Biochemist: What surface does this nanobody cover on its target, a metallopeptidase from an unclassified Caudoviricetes virus?

Target: MLELKTTIQVKIHNNTYNVHLVDEHSKYLIMDDGETHCGITNFVTKNIYIRNDLNDDSLKYTLYHEITHAYIESYGLLQVDWDDEIVADFVANYMIDIFKTIDEITSKLRKVVVNYETNKKKNNKHNF

Starting nanobody: EVQLVESGGGLVQAGGSLRLSCVASGISASELDVAWYRQPPGNERDWVATILEGDLFYADSVKGRFTVSRDNAKNTLYLQMNSLEPEDTATYYCWDEWREIWGQGTLVTVSS

Predicted starting complex, target first:
């Protein structure tokens, strides 16, 4: 990834989340344990922070992880005693929606990257 | 205690401009991570723009029309709104991203 700083909005149930790509040193990537994470979901502010230096595989993994947190919270499933039946039902109910949300994010990110690279190439214009 | 107070709302014709202010007290504006939200009449609050650690982020619907800035001498953050349309009609709020504190809001009405 090009270490891009951008925000993509997505709807998850009744919540609109902002997905912010931020610098790897951002304080918004540090949990209460003091460790820096690849991504963090804040359920109160409806913000997801993702470090902007991840390769494609790590970015996808991180998006699935954080977007799934947002789905679990948005549907009121944080406090249930998770077992294999609840996992099976969660996947059956939400897997397609989670995939569509991540596809929306990655599609929008590709457009942002293309626009960024196009603007960078304009610095070769001497006719202005 | 940290407080945020919005001002600068009012009635404006379509195509016009307004500048909203978010005055901070209890903290320097240079240390704030602030988001602007708006709530259209009868609708949910929508994200507009954010300053996070000096970096600026904008919703697609306002890119190129709205600009966030800061005046440290006045301890104030601004939202400059250009090319306003009736769909921009809303109560605008500033929000402290880190401390999770809302301002009281300022109403913007854009007439056609």
């Amino acid at each position: 990834m090009l270490e891009l700083k951008t925000t993509i909005q997505v709807k998850i149930h009744n919540n609109t989340y902002n997905v912010h790509l931020v610098d790897e040193h951002s304080k918004y990537l540090i949990m209460d344990d003091g460790e820096t994470h690849c991504g963090i979901t804040n359920f109160v502010t409806k913000n997801i922070y993702i470090r902007n230096d991840l390769n494609d595989d790590s970015l996808k993994y991180t998006l699935y992880h954080e977007i799934t947190h947002a789905y679990i919270e948005s549907y009121g499933l944080l406090q249930v005693d998770w077992d294999d039946e609840i996992v099976a039902d969660f996947v059956a109910n939400y897997m397609i929606d989670i995939f569509k949300t991540i596809d929306e994010i990655t599609s929008k990110l590709r457009k942002v990257v293309v626009n960024y690279e196009t603007n960078k190439k304009k610095n070769n214009k001497h006719n202005f | 205690e940290v407080q945020l107070v919005e001002s600068g709302g009012g009635l404006v014709q379509a195509g016009g401009s307004l500048r909203l202010s978010c005055v901070a007290s209890g903290i320097s504006a240079s240390e704030l991570d602030v988001a602007w939200y708006r709530q259209p009449p009868g609708n949910e609050r929508d994200w507009v723009a954010t300053i996070l650690e000096g970096d600026l982020f904008y919703a697609d619907s306002v890119k190129g029309r709205f600009t966030v800035s800061r005046d440290n001498a006045k301890n104030t953050l601004y939202l400059q709104m250009n090319s306003l349309e009736p769909e921009d009609t809303a109560t605008y709020y500033c929000w402290d991203e880190w401390r999770e504190i809302w301002g009281q809001g300022t109403l913007v009405t854009v007439s056609s």

Structural biologist: Several strands, nearby loops and a helical patch bearing K27 and Y28. Numbering is sequential along each chain. All structures and binding effects here are predictions and may be mistaken.

Biochemist: In the binder's CDR2, E53 hydrogen-bonds to target S26 and the K27 backbone, while F57 lies against target K5, T6 and T7. Does E53T/F57D favour predicted binding or disfavour it?

Structural biologist: Strongly disfavours it, leaving no reliable pose. Both side chains shorten and may lose their reach, but either could be responsible.

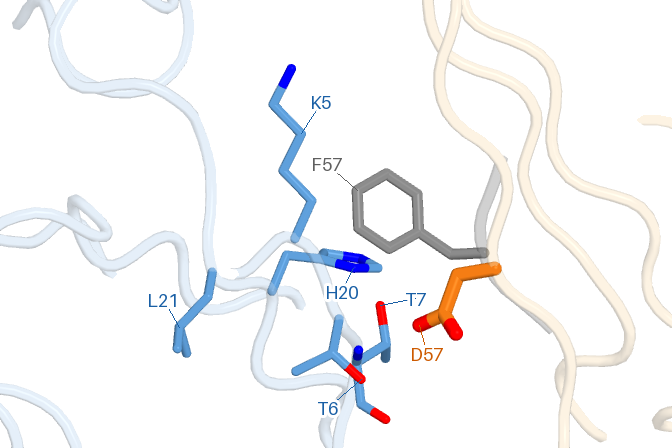
F57D near target K5, T6 and T7, overlaid on the earlier pose, with the old side chain gray, the new orange and target residues blue. Only one of the repeated predictions is pictured each time, with dashes for its possible hydrogen bonds; the discussion ignores those that don't recur across predictions.

Biochemist: Binder E97, in CDR3, rests on target Y28 and hydrogen-bonds to N47 and Y49. Does E97V weaken or strengthen modelled binding?

Structural biologist: Weakens it greatly, and the placement becomes uncertain. Valine cannot hydrogen-bond through its side chain, which probably matters here.

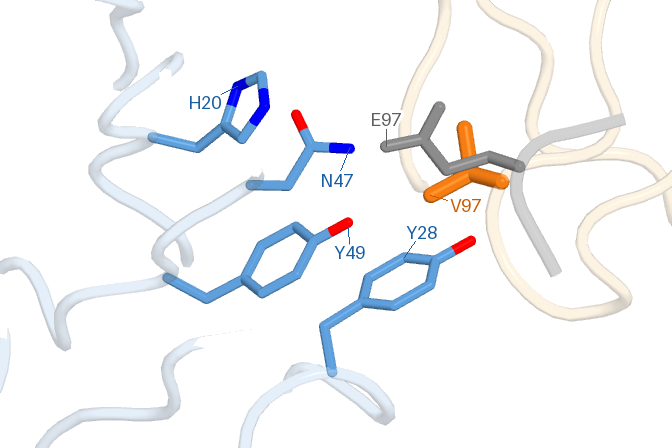
E97V beside target Y28, N47 and Y49.

Biochemist: Neighbouring binder W98 leans on target K27 and Y28. Say whether E97D/W98V hurts or helps predicted binding.

Structural biologist: It hurts badly, with no dependable pose. Aspartate keeps the charge but shortens the reach, and valine removes a broad ring; either might explain it.

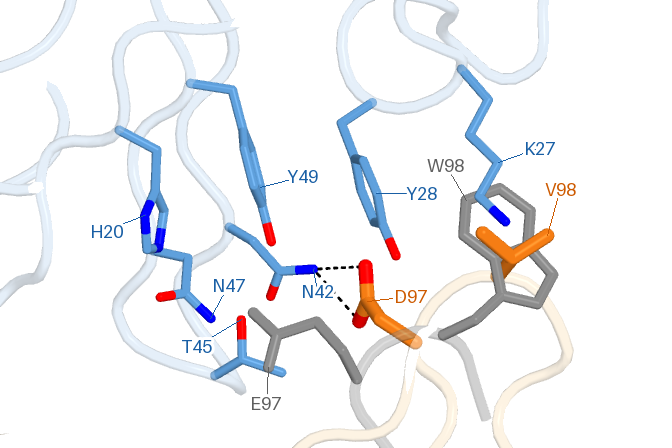
E97D/W98V near target K27, Y28, N47 and Y49.

Biochemist: Binder E53 also presses against target S26 and Y28. Does E53M retain, exceed or fall short of the starting design's computed binding?

Structural biologist: It falls far short, with no clear placement. Methionine has similar length, so the missing carboxylate and its hydrogen bonds are the likely cause.

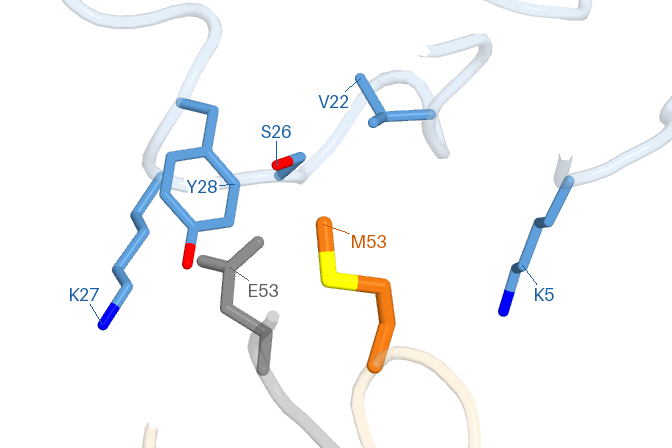
E53M beside target S26, K27 and Y28.

Biochemist: Is the binder improved by E31D/E97Q? Its E31, in CDR1, has no lasting contact, while E97 bonds to target N47 and Y49.

Structural biologist: Apparently not; predicted binding barely changes. Q97 keeps target Y28 and Y49 but loses N47, and D31 stays uninvolved. The binder's W98 backbone gains a hydrogen bond to Y28, perhaps compensating, while its L52 leaves Y49 and its D55 stops packing on K5.

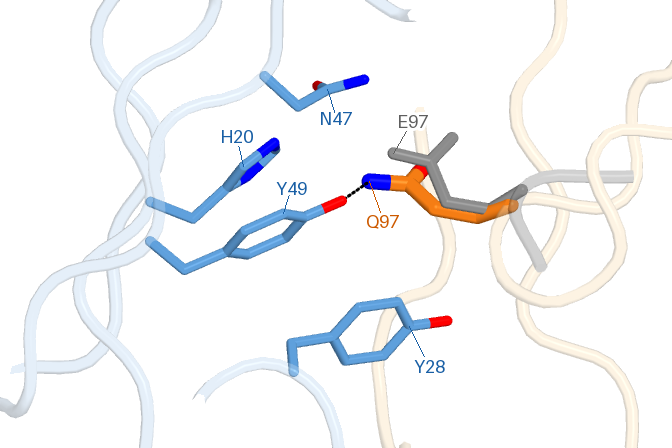
E97Q near target Y28, N47 and Y49.

Biochemist: Binder D33, in CDR1, forms a salt bridge with target K27 and hydrogen-bonds to Y28; D55, in CDR2, pairs with target K5. Would D33G/D55N make a poorer binder?

Structural biologist: Yes, a much poorer one is predicted, without a trustworthy pose. Removing both charges facing the lysines plausibly explains it, though their shares are unknown.

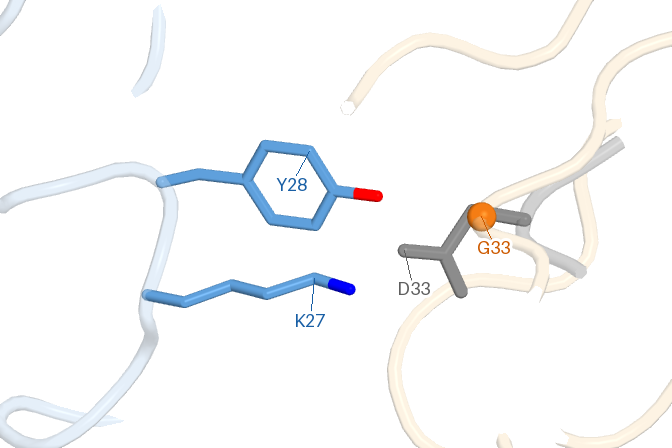
D33G beside target K27 and Y28.

Biochemist: Binder E100, in CDR3, touches target T45. Does E100Q favour computed binding or disfavour it?

Structural biologist: Neither, it seems. Glutamine touches T45 too, suggesting the charge is dispensable.

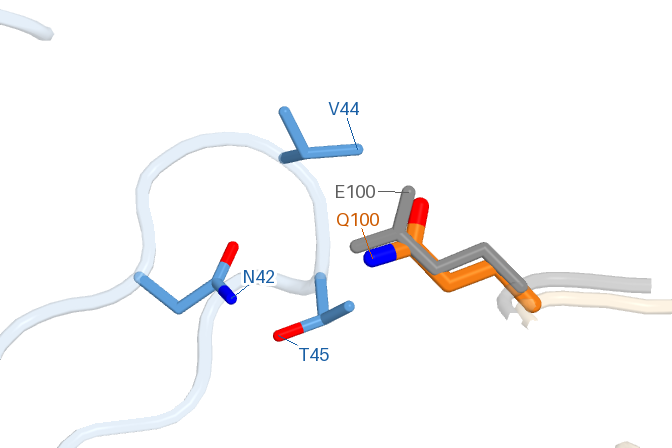
E100Q near target N42, V44 and T45.

Biochemist: Back to binder E97, against target Y28, N47 and Y49. Does E97H weaken or strengthen predicted binding?

Structural biologist: Weakens it. Histidine keeps Y28 and Y49, loses N47, and the binder's W98 backbone bonds to Y28. Glutamine does likewise, so these contacts don't explain the drop.

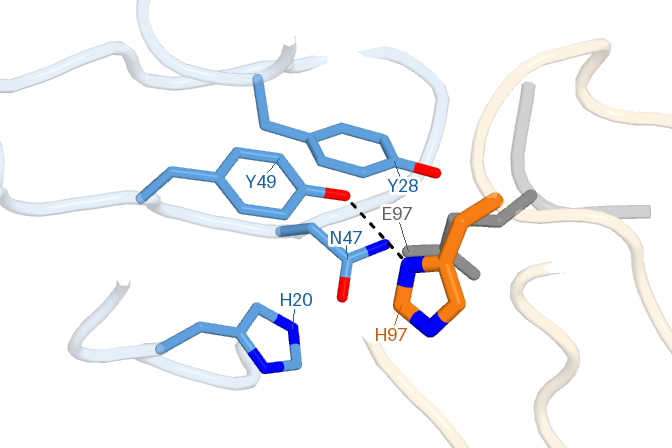
E97H beside target Y28, N47 and Y49.

Biochemist: Does E97L/W98I, replacing the binder's CDR3 pair on target Y28, hurt or help modelled binding?

Structural biologist: It hurts severely, and no convincing pose emerges. Polar bonding and an aromatic ring disappear together, and either loss could matter.

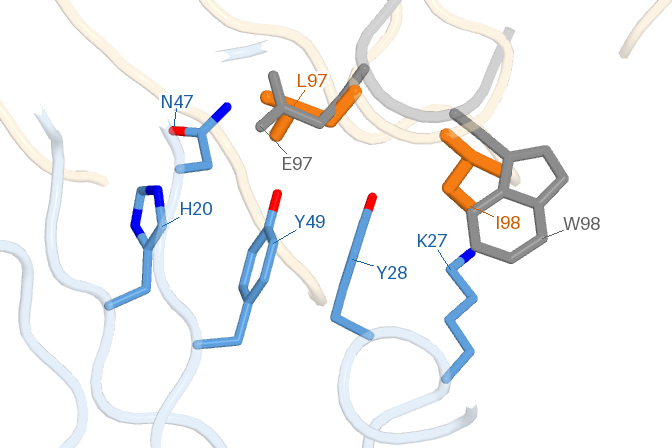
E97L/W98I near target K27, Y28, N47 and Y49.

Biochemist: Binder G54, in CDR2, has no regular partner, and F57 covers target K5, T6 and T7. Does G54N/F57R retain, exceed or fall short of the starting design's predicted binding?

Structural biologist: Exceeds it, becoming the best design so far. R57 keeps that packing and adds hydrogen bonds to target T7 and the backbones of T6 and L21. Its long, donor-rich side chain seems suited to these strands, though N54 could contribute without touching the target.

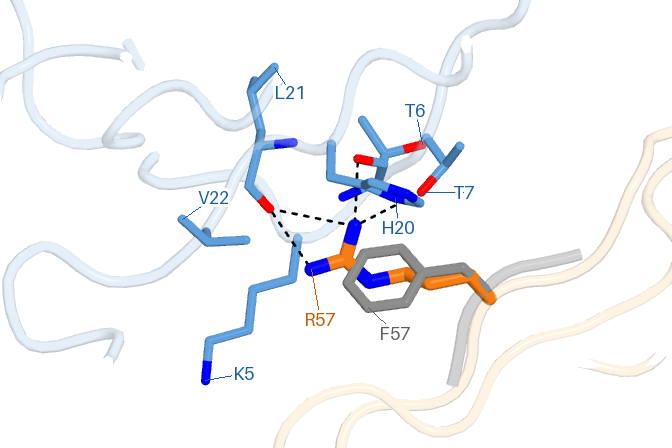
F57R near target K5, T6, T7 and L21.

Biochemist: Is that design improved by D33Y/E97D? Binder D33 engages target K27 and Y28, and E97 reaches N47 and Y49.

Structural biologist: It appears not; predicted binding worsens sharply and the pose becomes unreliable. Tyrosine forfeits the salt bridge and aspartate may be too short, but neither is isolated.

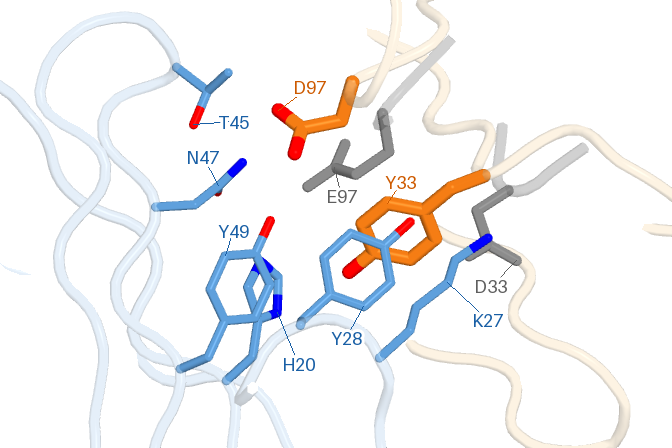
D33Y/E97D overlaid on the earlier pose near target K27, Y28, N47 and Y49.

Biochemist: Binder R57 bonds to target T6, T7 and L21, and E100 now bonds to N42. Suppose R57K/E100D were present. Would the binder be poorer?

Structural biologist: Yes, far poorer by prediction. Lysine keeps the backbone bonds but loses the T7 bond and the packing on K5 and T6; D100 keeps T45 but loses N42. Preserving the charges seems insufficient.

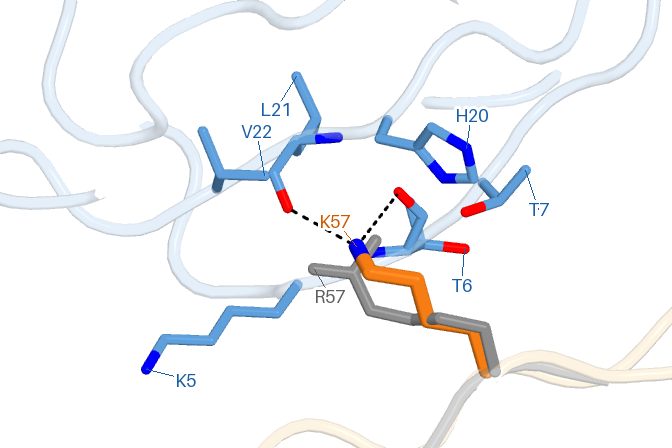
R57K near target K5, T6, T7 and L21.

Biochemist: Binder L32, in CDR1, makes no consistent contact, and W98 lies on target K27 and Y28. Does L32A/W98F favour modelled binding or disfavour it?

Structural biologist: Favours it, so both substitutions join the best design so far. F98 keeps the packing and its backbone bonds to Y28, though binder L52 leaves target Y49. The smaller ring may sit better, or A32, still out of contact, may reshape its loop.

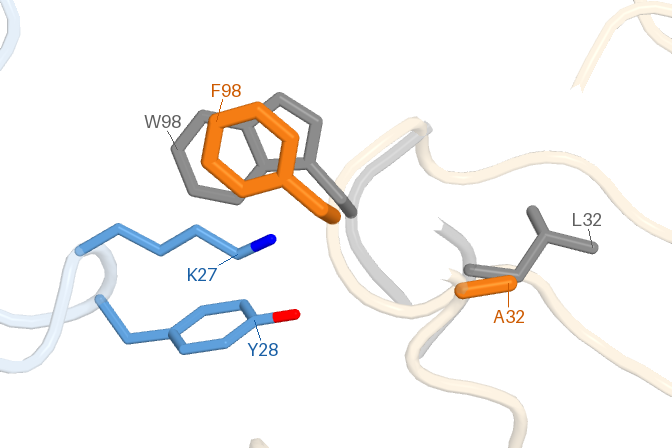
L32A/W98F with target K27 and Y28.

Biochemist: Does R57F/E97Q weaken or strengthen predicted binding? It replaces the binder side chains bonding to target T6, T7 and L21, and to N47 and Y49.

Structural biologist: Weakens it greatly, with no settled pose. Q97 is tolerated in an earlier variant, so I suspect the loss of arginine's bonds, though the background differs.

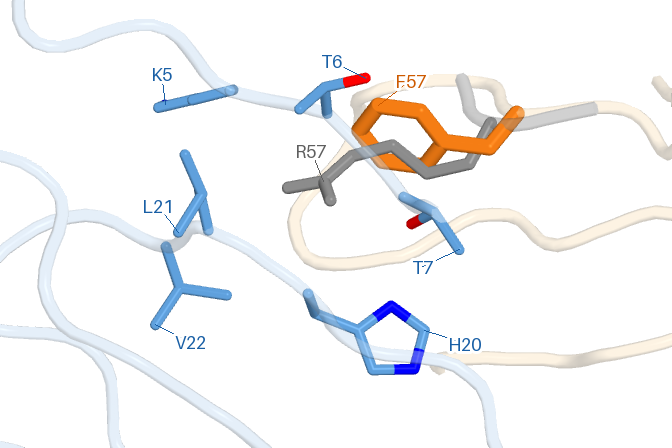
R57F near target K5, T6, T7 and L21.

Biochemist: Binder R57 grips those strands, and F98 meets target K27 and Y28. Say whether R57F/F98Y hurts or helps computed binding.

Structural biologist: It hurts badly. F57 only rests on T6 and T7, and Y98 keeps its packing without the backbone bond. Binder E53 also loses target S26, and L52 loses H20, suggesting that CDR2 loosens.

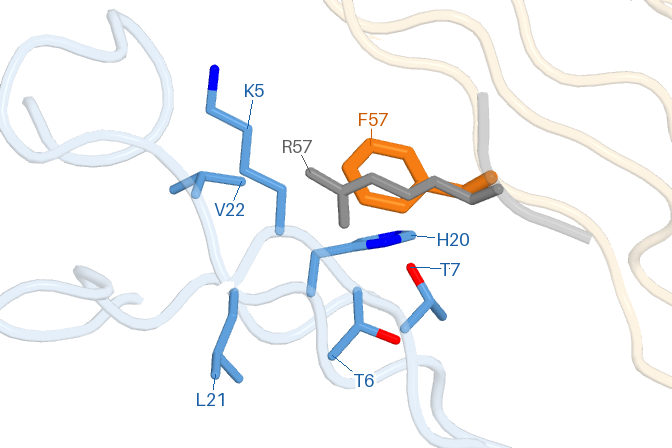
R57F beside target T6, T7, H20 and L21.

Biochemist: At those same binder positions, facing the strands and helix, does R57Y/F98D retain, exceed or fall short of the predicted binding of the best design so far?

Structural biologist: It falls far short. Y57 touches target K5, T6 and H20 and bonds to the L21 backbone, while D98 pairs with K27 but abandons Y28. The binder's framework W47 gains H20 and its N54 backbone bonds to target E3, but its D55 approaches that like charge, E53 loses S26 and L52 loses H20. The new contacts apparently cannot offset the losses.

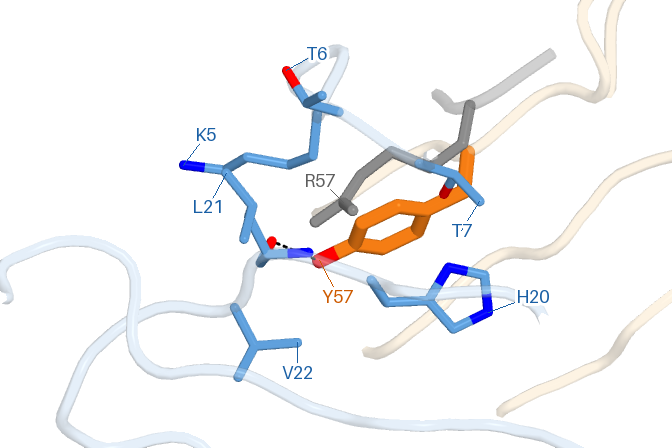
R57Y near target K5, T6, H20 and L21.

Biochemist: Binder W95, in CDR3, sits against target T45. Is the binder improved by W95F?

Structural biologist: The predictions say so, and it becomes the best design so far. F95 keeps T45, and binder L52 regains target Y49. The smaller ring may let the surfaces settle together.

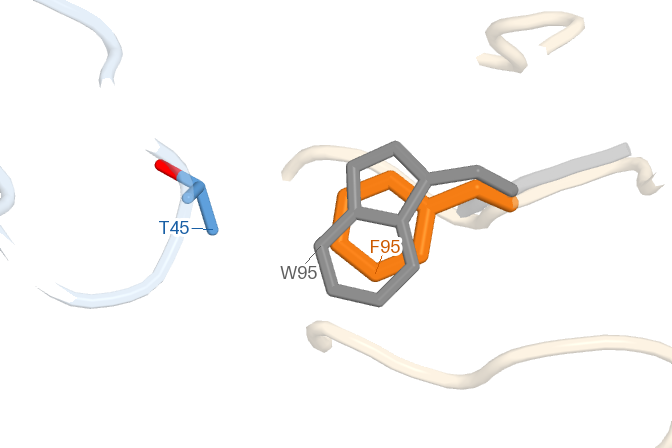
W95F beside target T45.

Biochemist: Binder A59, in CDR2, only grazes target Q9. Would A59S make a poorer binder?

Structural biologist: No, it is predicted to be about as good, and A59 stays. Serine also just brushes Q9, so its hydroxyl seems to add little.

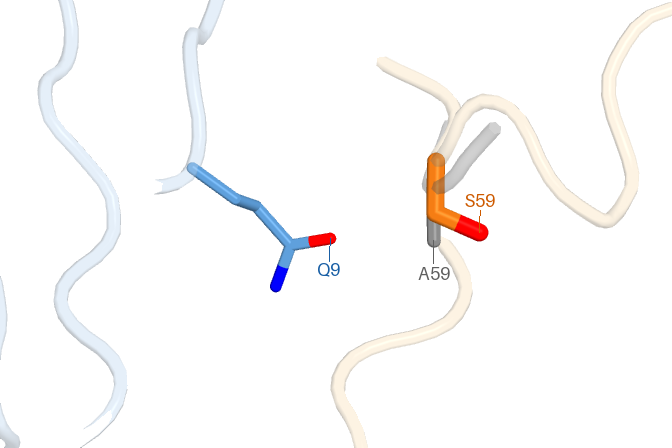
A59S beside target Q9.

Biochemist: Which design is best overall, and what does this target want?

Structural biologist: The one carrying L32A/G54N/F57R/W95F/W98F, with a confidently modelled interface and far better predicted binding than the start.

Final nanobody: EVQLVESGGGLVQAGGSLRLSCVASGISASEADVAWYRQPPGNERDWVATILENDLRYADSVKGRFTVSRDNAKNTLYLQMNSLEPEDTATYYCFDEFREIWGQGTLVTVSS

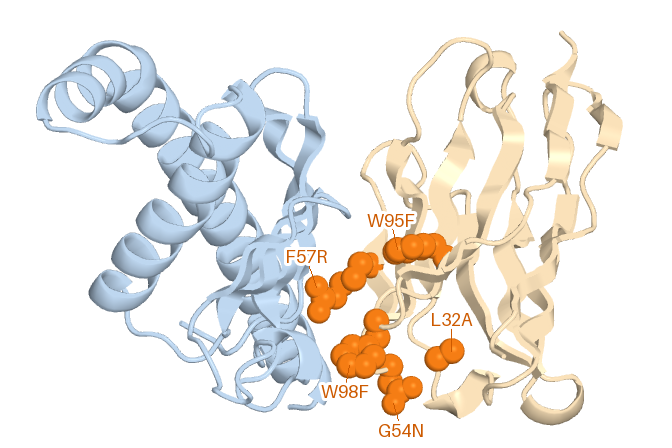
The final complex, target pale blue and binder pale orange, with side chains that differ from the start as orange spheres.

Structural biologist: The predictions favour surrounding target Y28 with binder D33, L52, E53, E97 and F98. Keep acidic D33 facing K27, E53 bonding to S26, and a long polar side chain at 97, glutamate or perhaps glutamine, reaching Y49. On the strands, they favour arginine at binder 57, with W47 and D55 also in contact. Phenylalanine suits 95 and apparently 98, while E100Q and A59S matter little.

They disfavour methionine at binder 53 and valine or histidine at 97. Variants that remove D33, replace R57 or lose the ring at 98 also fare badly, although each carries another substitution that may share the blame.